# Mutating a minibinder against a Nocardia surface antigen

Target, the surface antigen from Nocardia: MLWMTIRPGPAVQEAAAVEPQTTSTVDPDPIAAAAAFVEPEPAPVSALDESATLSLMHATTPCDTEWKGVRPHVAQVSHLLQKMFGISDIGGAHGRYDGDHGAGLALDVMTSGGVGDAIAEFVLANKERFGVTYVIWKQRYNDGGGWSFMEDRGSPTQNHYDHVHISFESSGATNISC

Starting binder and first template: QLKFAIVEDVRGHGLVKVFDSFDDMLKEAKSKGIDLKEIKKEFKEYLKSKYPKYGQKEIRFKGFRVIFYNAQ

Modelled complex:
């Protein structure tokens, strides 16, 4: 079975073409970077060493259940992602009439690069807890069984290079804390 | 608002932790055996960059990625 390691990784050889070799090397604005770095002193809240497994704030407050026309369990995931990753540009059902978006069962998390990778991975790692059916990211689809390459749809946006698409089951628990 | 992510590559899945503090991220990196000198070096370079544009900086290690980024 040794050559069976040649799985149906269809992009085995073309993986290099799809693989985001572009690590987003960034040169942040020095002024804004300095301002952002000023915040290393939020310690007061965490300085009390609440090692009681309390991952601080997300321990006690239910996430909001309203977000841009999506269903309550979907909205909670949106709010968790916003809080965790600091991204507020997340699309829902407004102005959408197609499929899962129109049904309030999808989110478009506007991001790119390694953060998009991290978001997709986080959501898939919590697939069952969040009620996620699949994710589309960087021209790839994953329903929990691994990433599959998708057909080119003609643009970076249609190929999901500027957002992470997340679809959800039609119902789900609203038990996510923020 | 800088944020820091550590992503552990586990059998095709990334286990993600996000931090609001560089020092808290370093504590986690230390517990995972990640090269702190490299992280500190790259962070100094990240802070010295003129522009942009608070994009993202990703540093790859064996089994891990560390990401600096500017949240809204």
């Amino acid at each position: 079975m040794l050559w069976m390691t040649i799985r149906p990784g269809p992009a085995v050889q073309e993986a290099a073409a799809v693989e985001p070799q572009t690590t987003s090397t960034v040169d942040p604005d020095p002024i804004a970077a300095a301002a952002a770095f000023v915040e290393p002193e939020p310690a007061p809240v965490s300085a009390l060493d609440e090692s009681a497994t309390l991952s601080l704030m997300h321990a006690t407050t239910p996430c909001d259940t309203e977000w841009k026309g999506v269903r309550p369990h979907v909205a909670q995931v949106s709010h968790l992602l916003q809080k965790m990753f600091g991204i507020s540009d997340i699309g829902g059902a407004h102005g959408r009439y197609d499929g899962d978006h129109g049904a309030g069962l999808a989110l478009d998390v506007m991001t790119s690069g390694g953060v998009g990778d991290a978001i997709a991975e986080f959501v898939l790692a919590n697939k069952e807890r969040f009620g996620v059916t699949y994710v589309i990211w960087k021209q790839r689809y994953n329903d929990g069984g691994g990433w599959s390459f998708m057909e080119d749809r003609g643009s970076p946006t249609q190929n999901h290079y500027d957002h992470v698409h997340i679809s959800f089951e039609s119902s789900g628990a609203t038990n996510i804390s923020c | 608002q800088l944020k820091f992510a550590i992503v552990e590559d586990v059998r095709g899945h990334g286990l993600v932790k996000v931090f609001d503090s560089f020092d808290d991220m370093l504590k986690e990196a230390k517990s995972k055996g990640i090269d702190l000198k490299e992280i500190k070096k790259e962070f100094k370079e990240y802070l010295k960059s003129k522009y942009p544009k608070y994009g993202q900086k990703e540093i790859r290690f064996k089994g891990f990625r560390v990401i600096f980024y500017n949240a809204q």

All structures and outcomes here come from computed predictions of the interface, not from measurements of affinity.

1. The binder is altered by Y46R and Q56M, and its predicted grip loosens. Y46, in helix 2, has no stable target contact. Q56, in strand 3, hydrogen-bonds to the backbone of target S112, G114 and V115. Methionine lacks the amide for these bonds, a likely reason the mutant cannot be placed reliably, though Y46R may contribute.

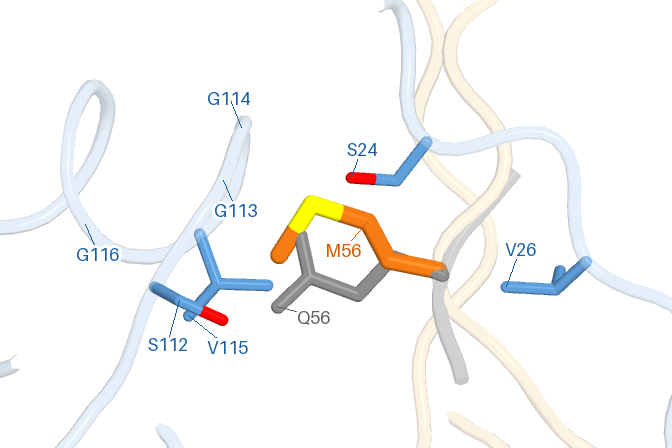
Q56M overlaid on the template pose near target S112 to G116, with the old side chain gray, the new one orange and target residues blue. The close-ups each come from a single predicted structure, whose polar contacts are dashed; a bond that most other predictions lack is treated as absent in the text.

2. This mutant carries K3W and V7M, and the computed verdict is destabilizing for binding. Both sit in strand 1, where K3 rests against target F85 and G86, and V7 grazes target A118 and E121. No dependable pose emerges. Either larger side chain might crowd the interface.

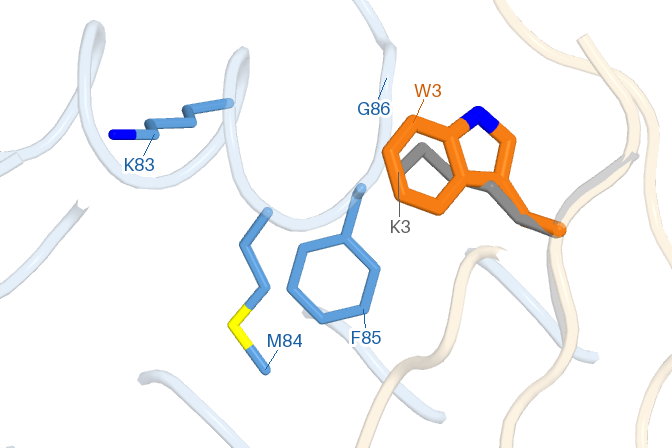
K3W overlaid on the template pose, beside target K83 to G86.

3. Predicted binding, given Y46V and R65Y, drops. R65, in strand 4, forms a salt bridge with target E121, which neutral tyrosine cannot replace. Since binder Y46 has no lasting contact, the lost charge pair is the likelier reason the pose becomes uncertain.

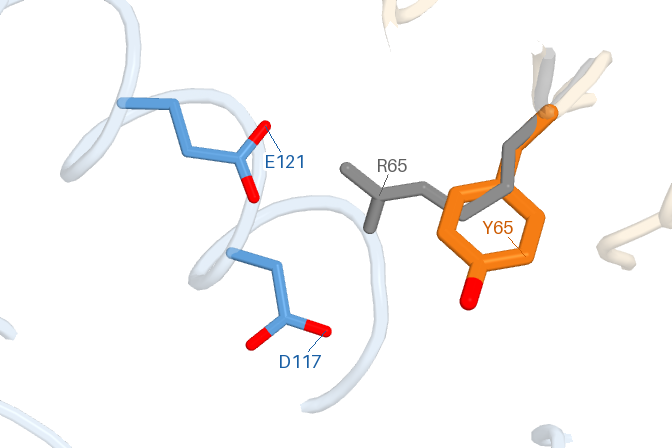
R65Y overlaid on the template pose, beside target D117 and E121.

4. G14E and Q56I leave the modelled hold looser than the template's. G14, in strand 2, just reaches target E121, so glutamate could bring two negative charges together. Isoleucine also removes the hydrogen-bonding amide of binder Q56. Either could explain the lack of a settled pose.

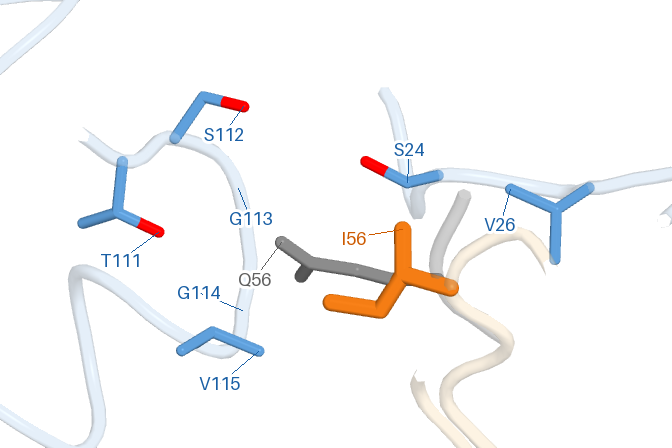
Q56I overlaid on the template pose, near target T111 to V115.

5. S49T with I67A probably makes a worse binder, by prediction. Loop residue S49 has no regular target partner, whereas I67, in strand 4, lies against target G114. Glycine leaves backbone exposed for a large side chain to cover, and alanine may be too short for that. The mutant's placement is unresolved.

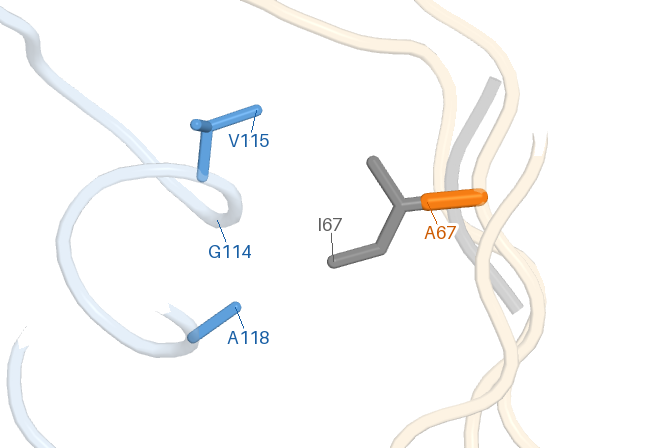
I67A overlaid on the template pose, near target G114, V115 and A118.

6. The binder receives S49L and Q56F, and its computed grip slackens. No reliable pose is found. Phenylalanine is the third nonpolar replacement for Q56 to fare worse. Each comes with a second mutation, but together they suggest that greasy contact with target V115 cannot replace the backbone hydrogen bonds.

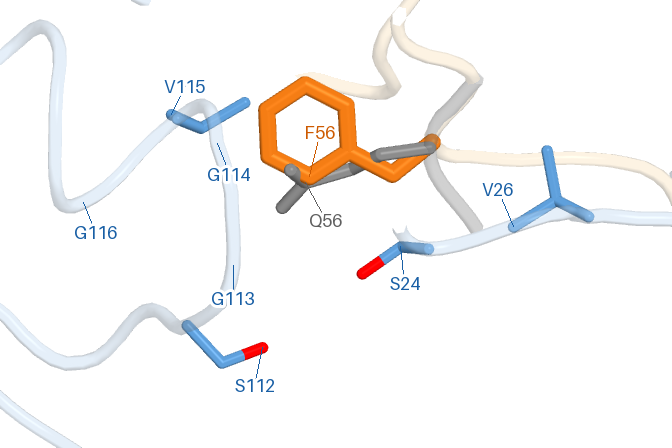
Q56F overlaid on the template pose, near target S112 to G116.

7. The changes are G14L and K50W, and the prediction is destabilizing for binding. Leucine adds nonpolar bulk where G14 skims the charged target E121, which may be a poor fit. K50, in helix 3, has no steady partner on the target. Without a trustworthy pose, the cause stays open.

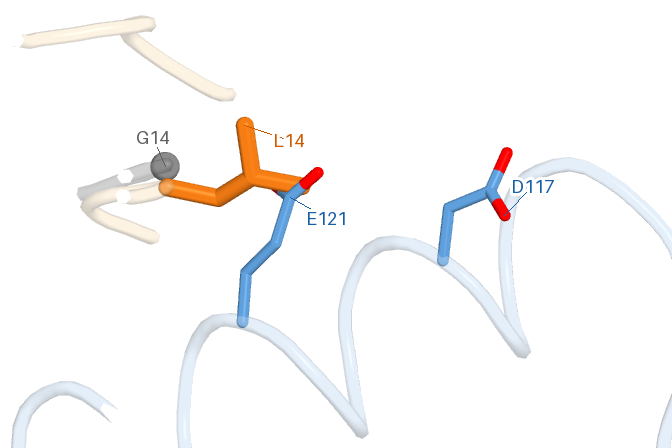
G14L overlaid on the template pose, beside target D117 and E121.

8. Expected binding, given Q1D and N70D, falls. Neither Q1 in strand 1 nor N70 in strand 4 consistently touches the target, yet the pose becomes uncertain. Both mutations add negative charge, but the contacts do not explain the result.

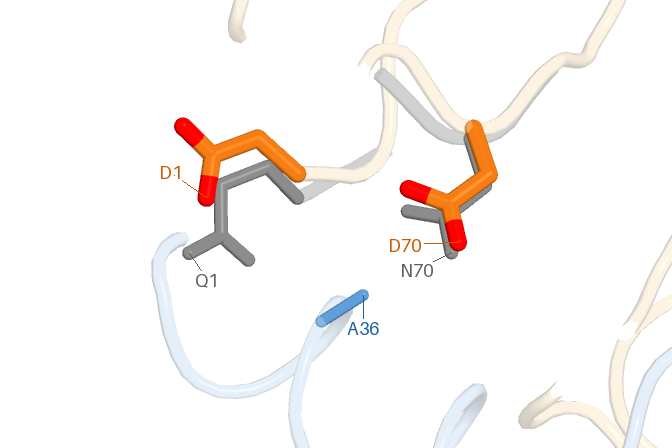
N70D and Q1D overlaid on the template pose, with target A36.

9. V7A and Y46R leave the predicted hold looser. Alanine trims a side chain that lightly meets target A118 and E121, while arginine adds charge at a position without stable contacts. The mutant has no clear placement, and neither mutation can be singled out. The starting binder remains the template.

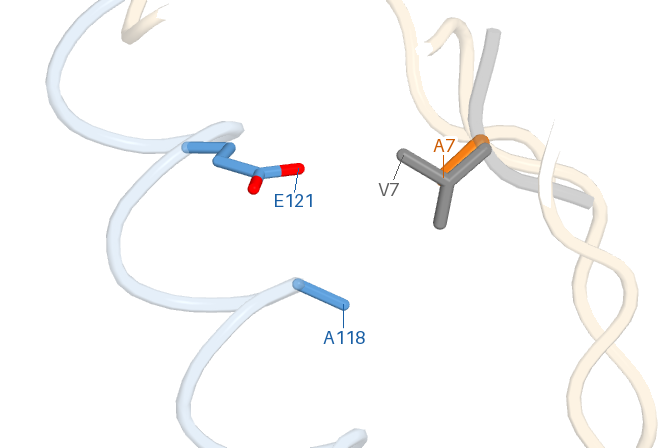
V7A overlaid on the template pose, beside target A118 and E121.

10. A5V with R60F is predicted to make a far better binder. The pose changes, and position 5 in strand 1, previously without a steady contact, now brushes target A118. Position 60, in strand 3, has no stable contact before or after. Valine may begin to fill a nonpolar gap, but so light a touch hardly explains so large a gain. Both mutations enter the template.

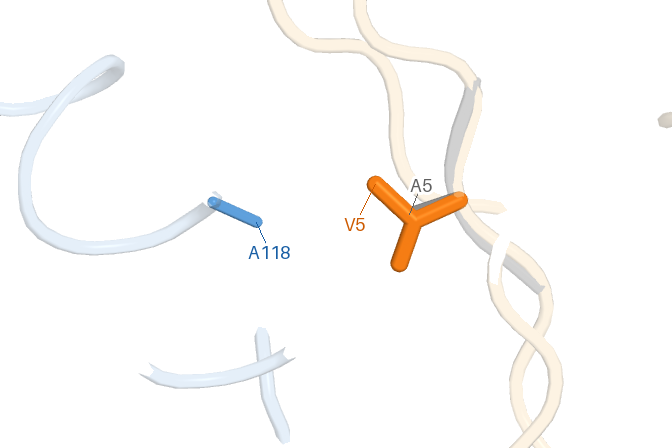
A5V beside target A118, with the previous binder overlaid on the new pose.

11. The binder is altered by G14S alone, and its modelled grip tightens. In the template, the G14 backbone hydrogen-bonds to target E121; serine instead packs against that residue. The pose shifts, and binder V16 loses its contact with target A118. A small polar side chain may suit this acidic neighbour better than the glutamate or leucine tried in pairs on the starting binder. S14 is carried forward.

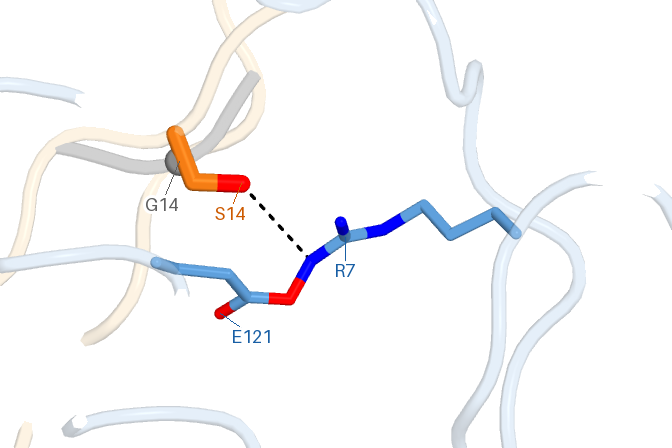
G14S with target R7 and E121, the previous binder overlaid on the new pose.

12. This mutant carries K17T and E58D, and the computed verdict is strongly destabilizing for binding. E58, in strand 3, sits near the like charge of target D117. The shorter aspartate keeps that charge and, in a different pose, only grazes target G114. Binder position 17, in strand 2, makes no lasting contact either way. These contacts leave the size of the loss unexplained.

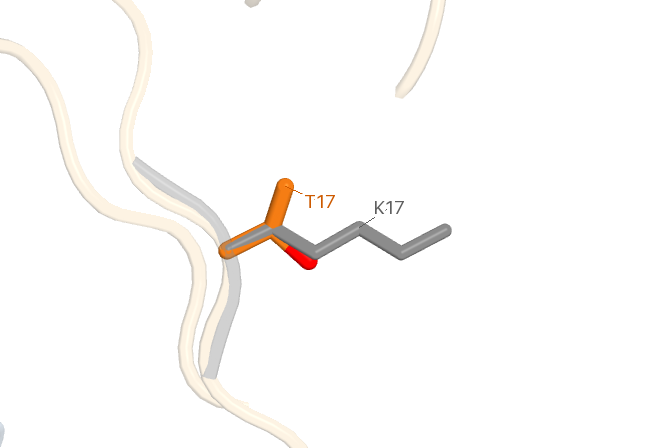
K17T, with the template overlaid on the new pose and no target residue near enough to draw.

13. Predicted binding, given V5I and F60K, rises. Where V5 only brushes target A118, I5 nestles against target F85, V115 and A118 in a changed pose. The extra carbon plausibly fills this hydrophobic patch. Binder position 60 still has no stable contact, so V5I is the likelier contributor, although it is not tested alone. Both mutations join the template.

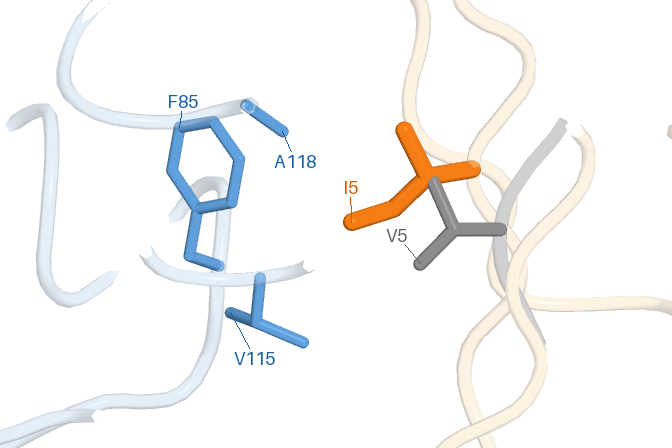
V5I among target F85, V115 and A118.

14. I5S and K32V leave the expected hold far looser than the template's. Serine is small and polar, ill suited to replace I5 against target F85, V115 and A118, and no reliable pose remains. K32, in helix 1, has no regular target contact, which points toward position 5 as the cause.

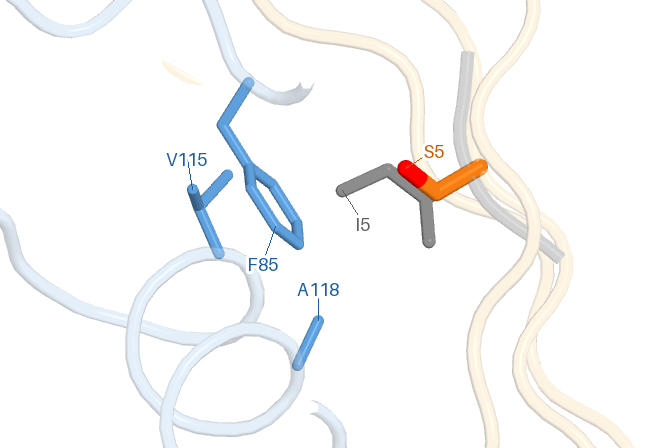
I5S overlaid on the template pose, among target F85, V115 and A118.

15. I5A with S14G makes a far worse binder in the prediction. Both restore starting residues, giving up the packing of I5 on the hydrophobic patch and of S14 on target E121. The binder settles elsewhere, with A5 skimming target I31 and G14 forming a backbone-to-backbone hydrogen bond with target E151. The lost side chains probably help hold it at its site.

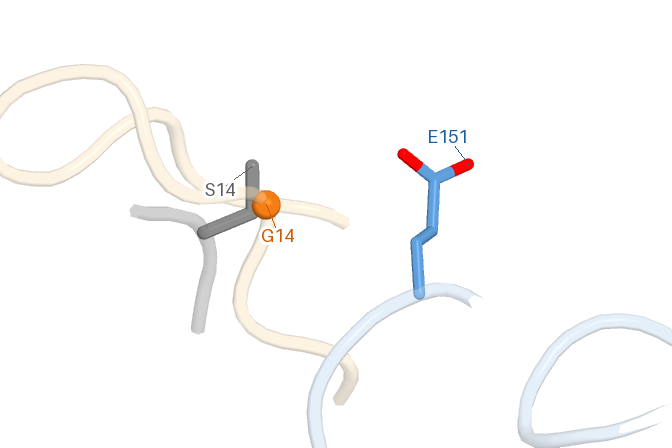
S14G beside target E151, with the template overlaid on the new pose.

16. The binder takes K17R and V18E, and its predicted grip loosens sharply. V18, in strand 2, lies against target M84 and F85. In the mutant's different pose, neither E18 nor R17 keeps a steady contact. Burying a carboxylate against methionine and phenylalanine is costly, making V18E the main suspect.

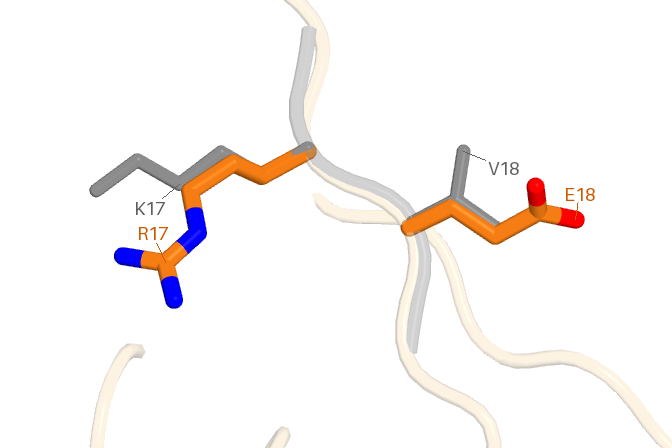
V18E and K17R, with the template overlaid on the new pose and no target residue near enough to draw.

17. The changes are K17N and V18E, and the modelled verdict is strongly destabilizing for binding. E18 again leaves target M84 and F85, this time just reaching target E19 in another pose. A similar loss with two different residues at binder position 17 strengthens the case against glutamate, without excluding a role for K17.

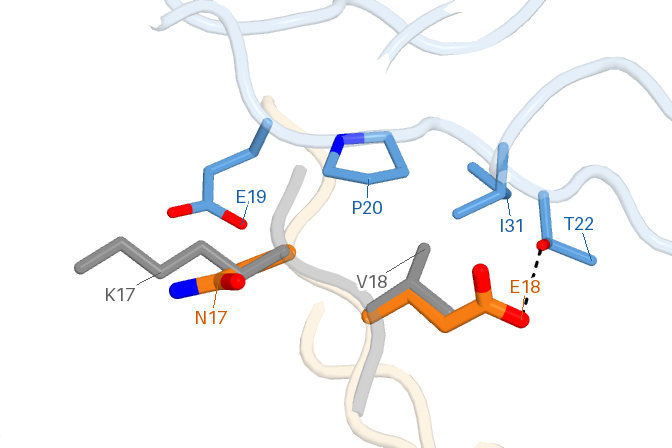
V18E and K17N near target E19, P20, T22 and I31, with the template overlaid on the new pose.

18. Computed binding, given V18L alone, drops steeply. Leucine still packs against target M84 and F85, but the binder adopts a different pose. Hydrophobicity alone therefore seems insufficient here: compact, beta-branched valine may seat the strand in a way that the longer leucine cannot. The template keeps V18.

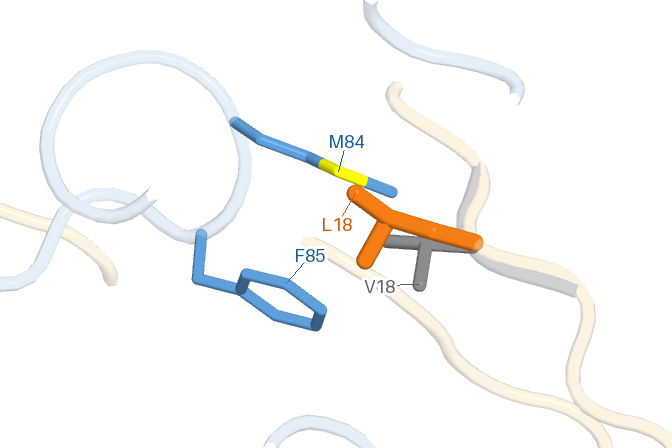
V18L beside target M84 and F85, with the template overlaid on the new pose.

The best design overall is mutant 13, which differs from the start by A5I, G14S and R60K. It has a confidently modelled interface and is predicted to bind far better than the starting binder.

Final sequence: QLKFIIVEDVRGHSLVKVFDSFDDMLKEAKSKGIDLKEIKKEFKEYLKSKYPKYGQKEIKFKGFRVIFYNAQ

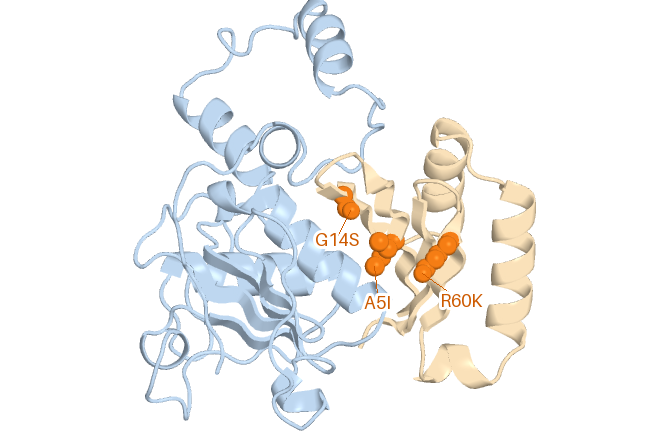
The final complex, with the target pale blue, the binder pale orange and the side chains of A5I, G14S and R60K as orange spheres.

Against this target, the predictions favor strands that present closely fitted nonpolar side chains to two helices. Isoleucine at binder position 5 covers target F85, V115 and A118. Binder V16 meets target F85, A118, E121 and F122, binder V18 meets target M84 and F85, and binder I67 covers target G114.

Around this core, the favored design keeps polar anchors. Binder Q56 hydrogen-bonds to the target backbone at S112, G114 and V115, while binder K3, Y69 and the Q72 main chain bond to the backbone of target M84, F85 and G86, respectively. Target E121 is served by a positive charge at binder position 65 and a small serine at 14.

The predictions disfavor small or polar residues at binder position 5, glutamate or leucine at 18, nonpolar replacements at 56, and probably bulk at 14, a shortened side chain at 67 or loss of charge at 65. Only G14S and V18L are tested alone, so the other preferences are inferred from contacts and paired mutations.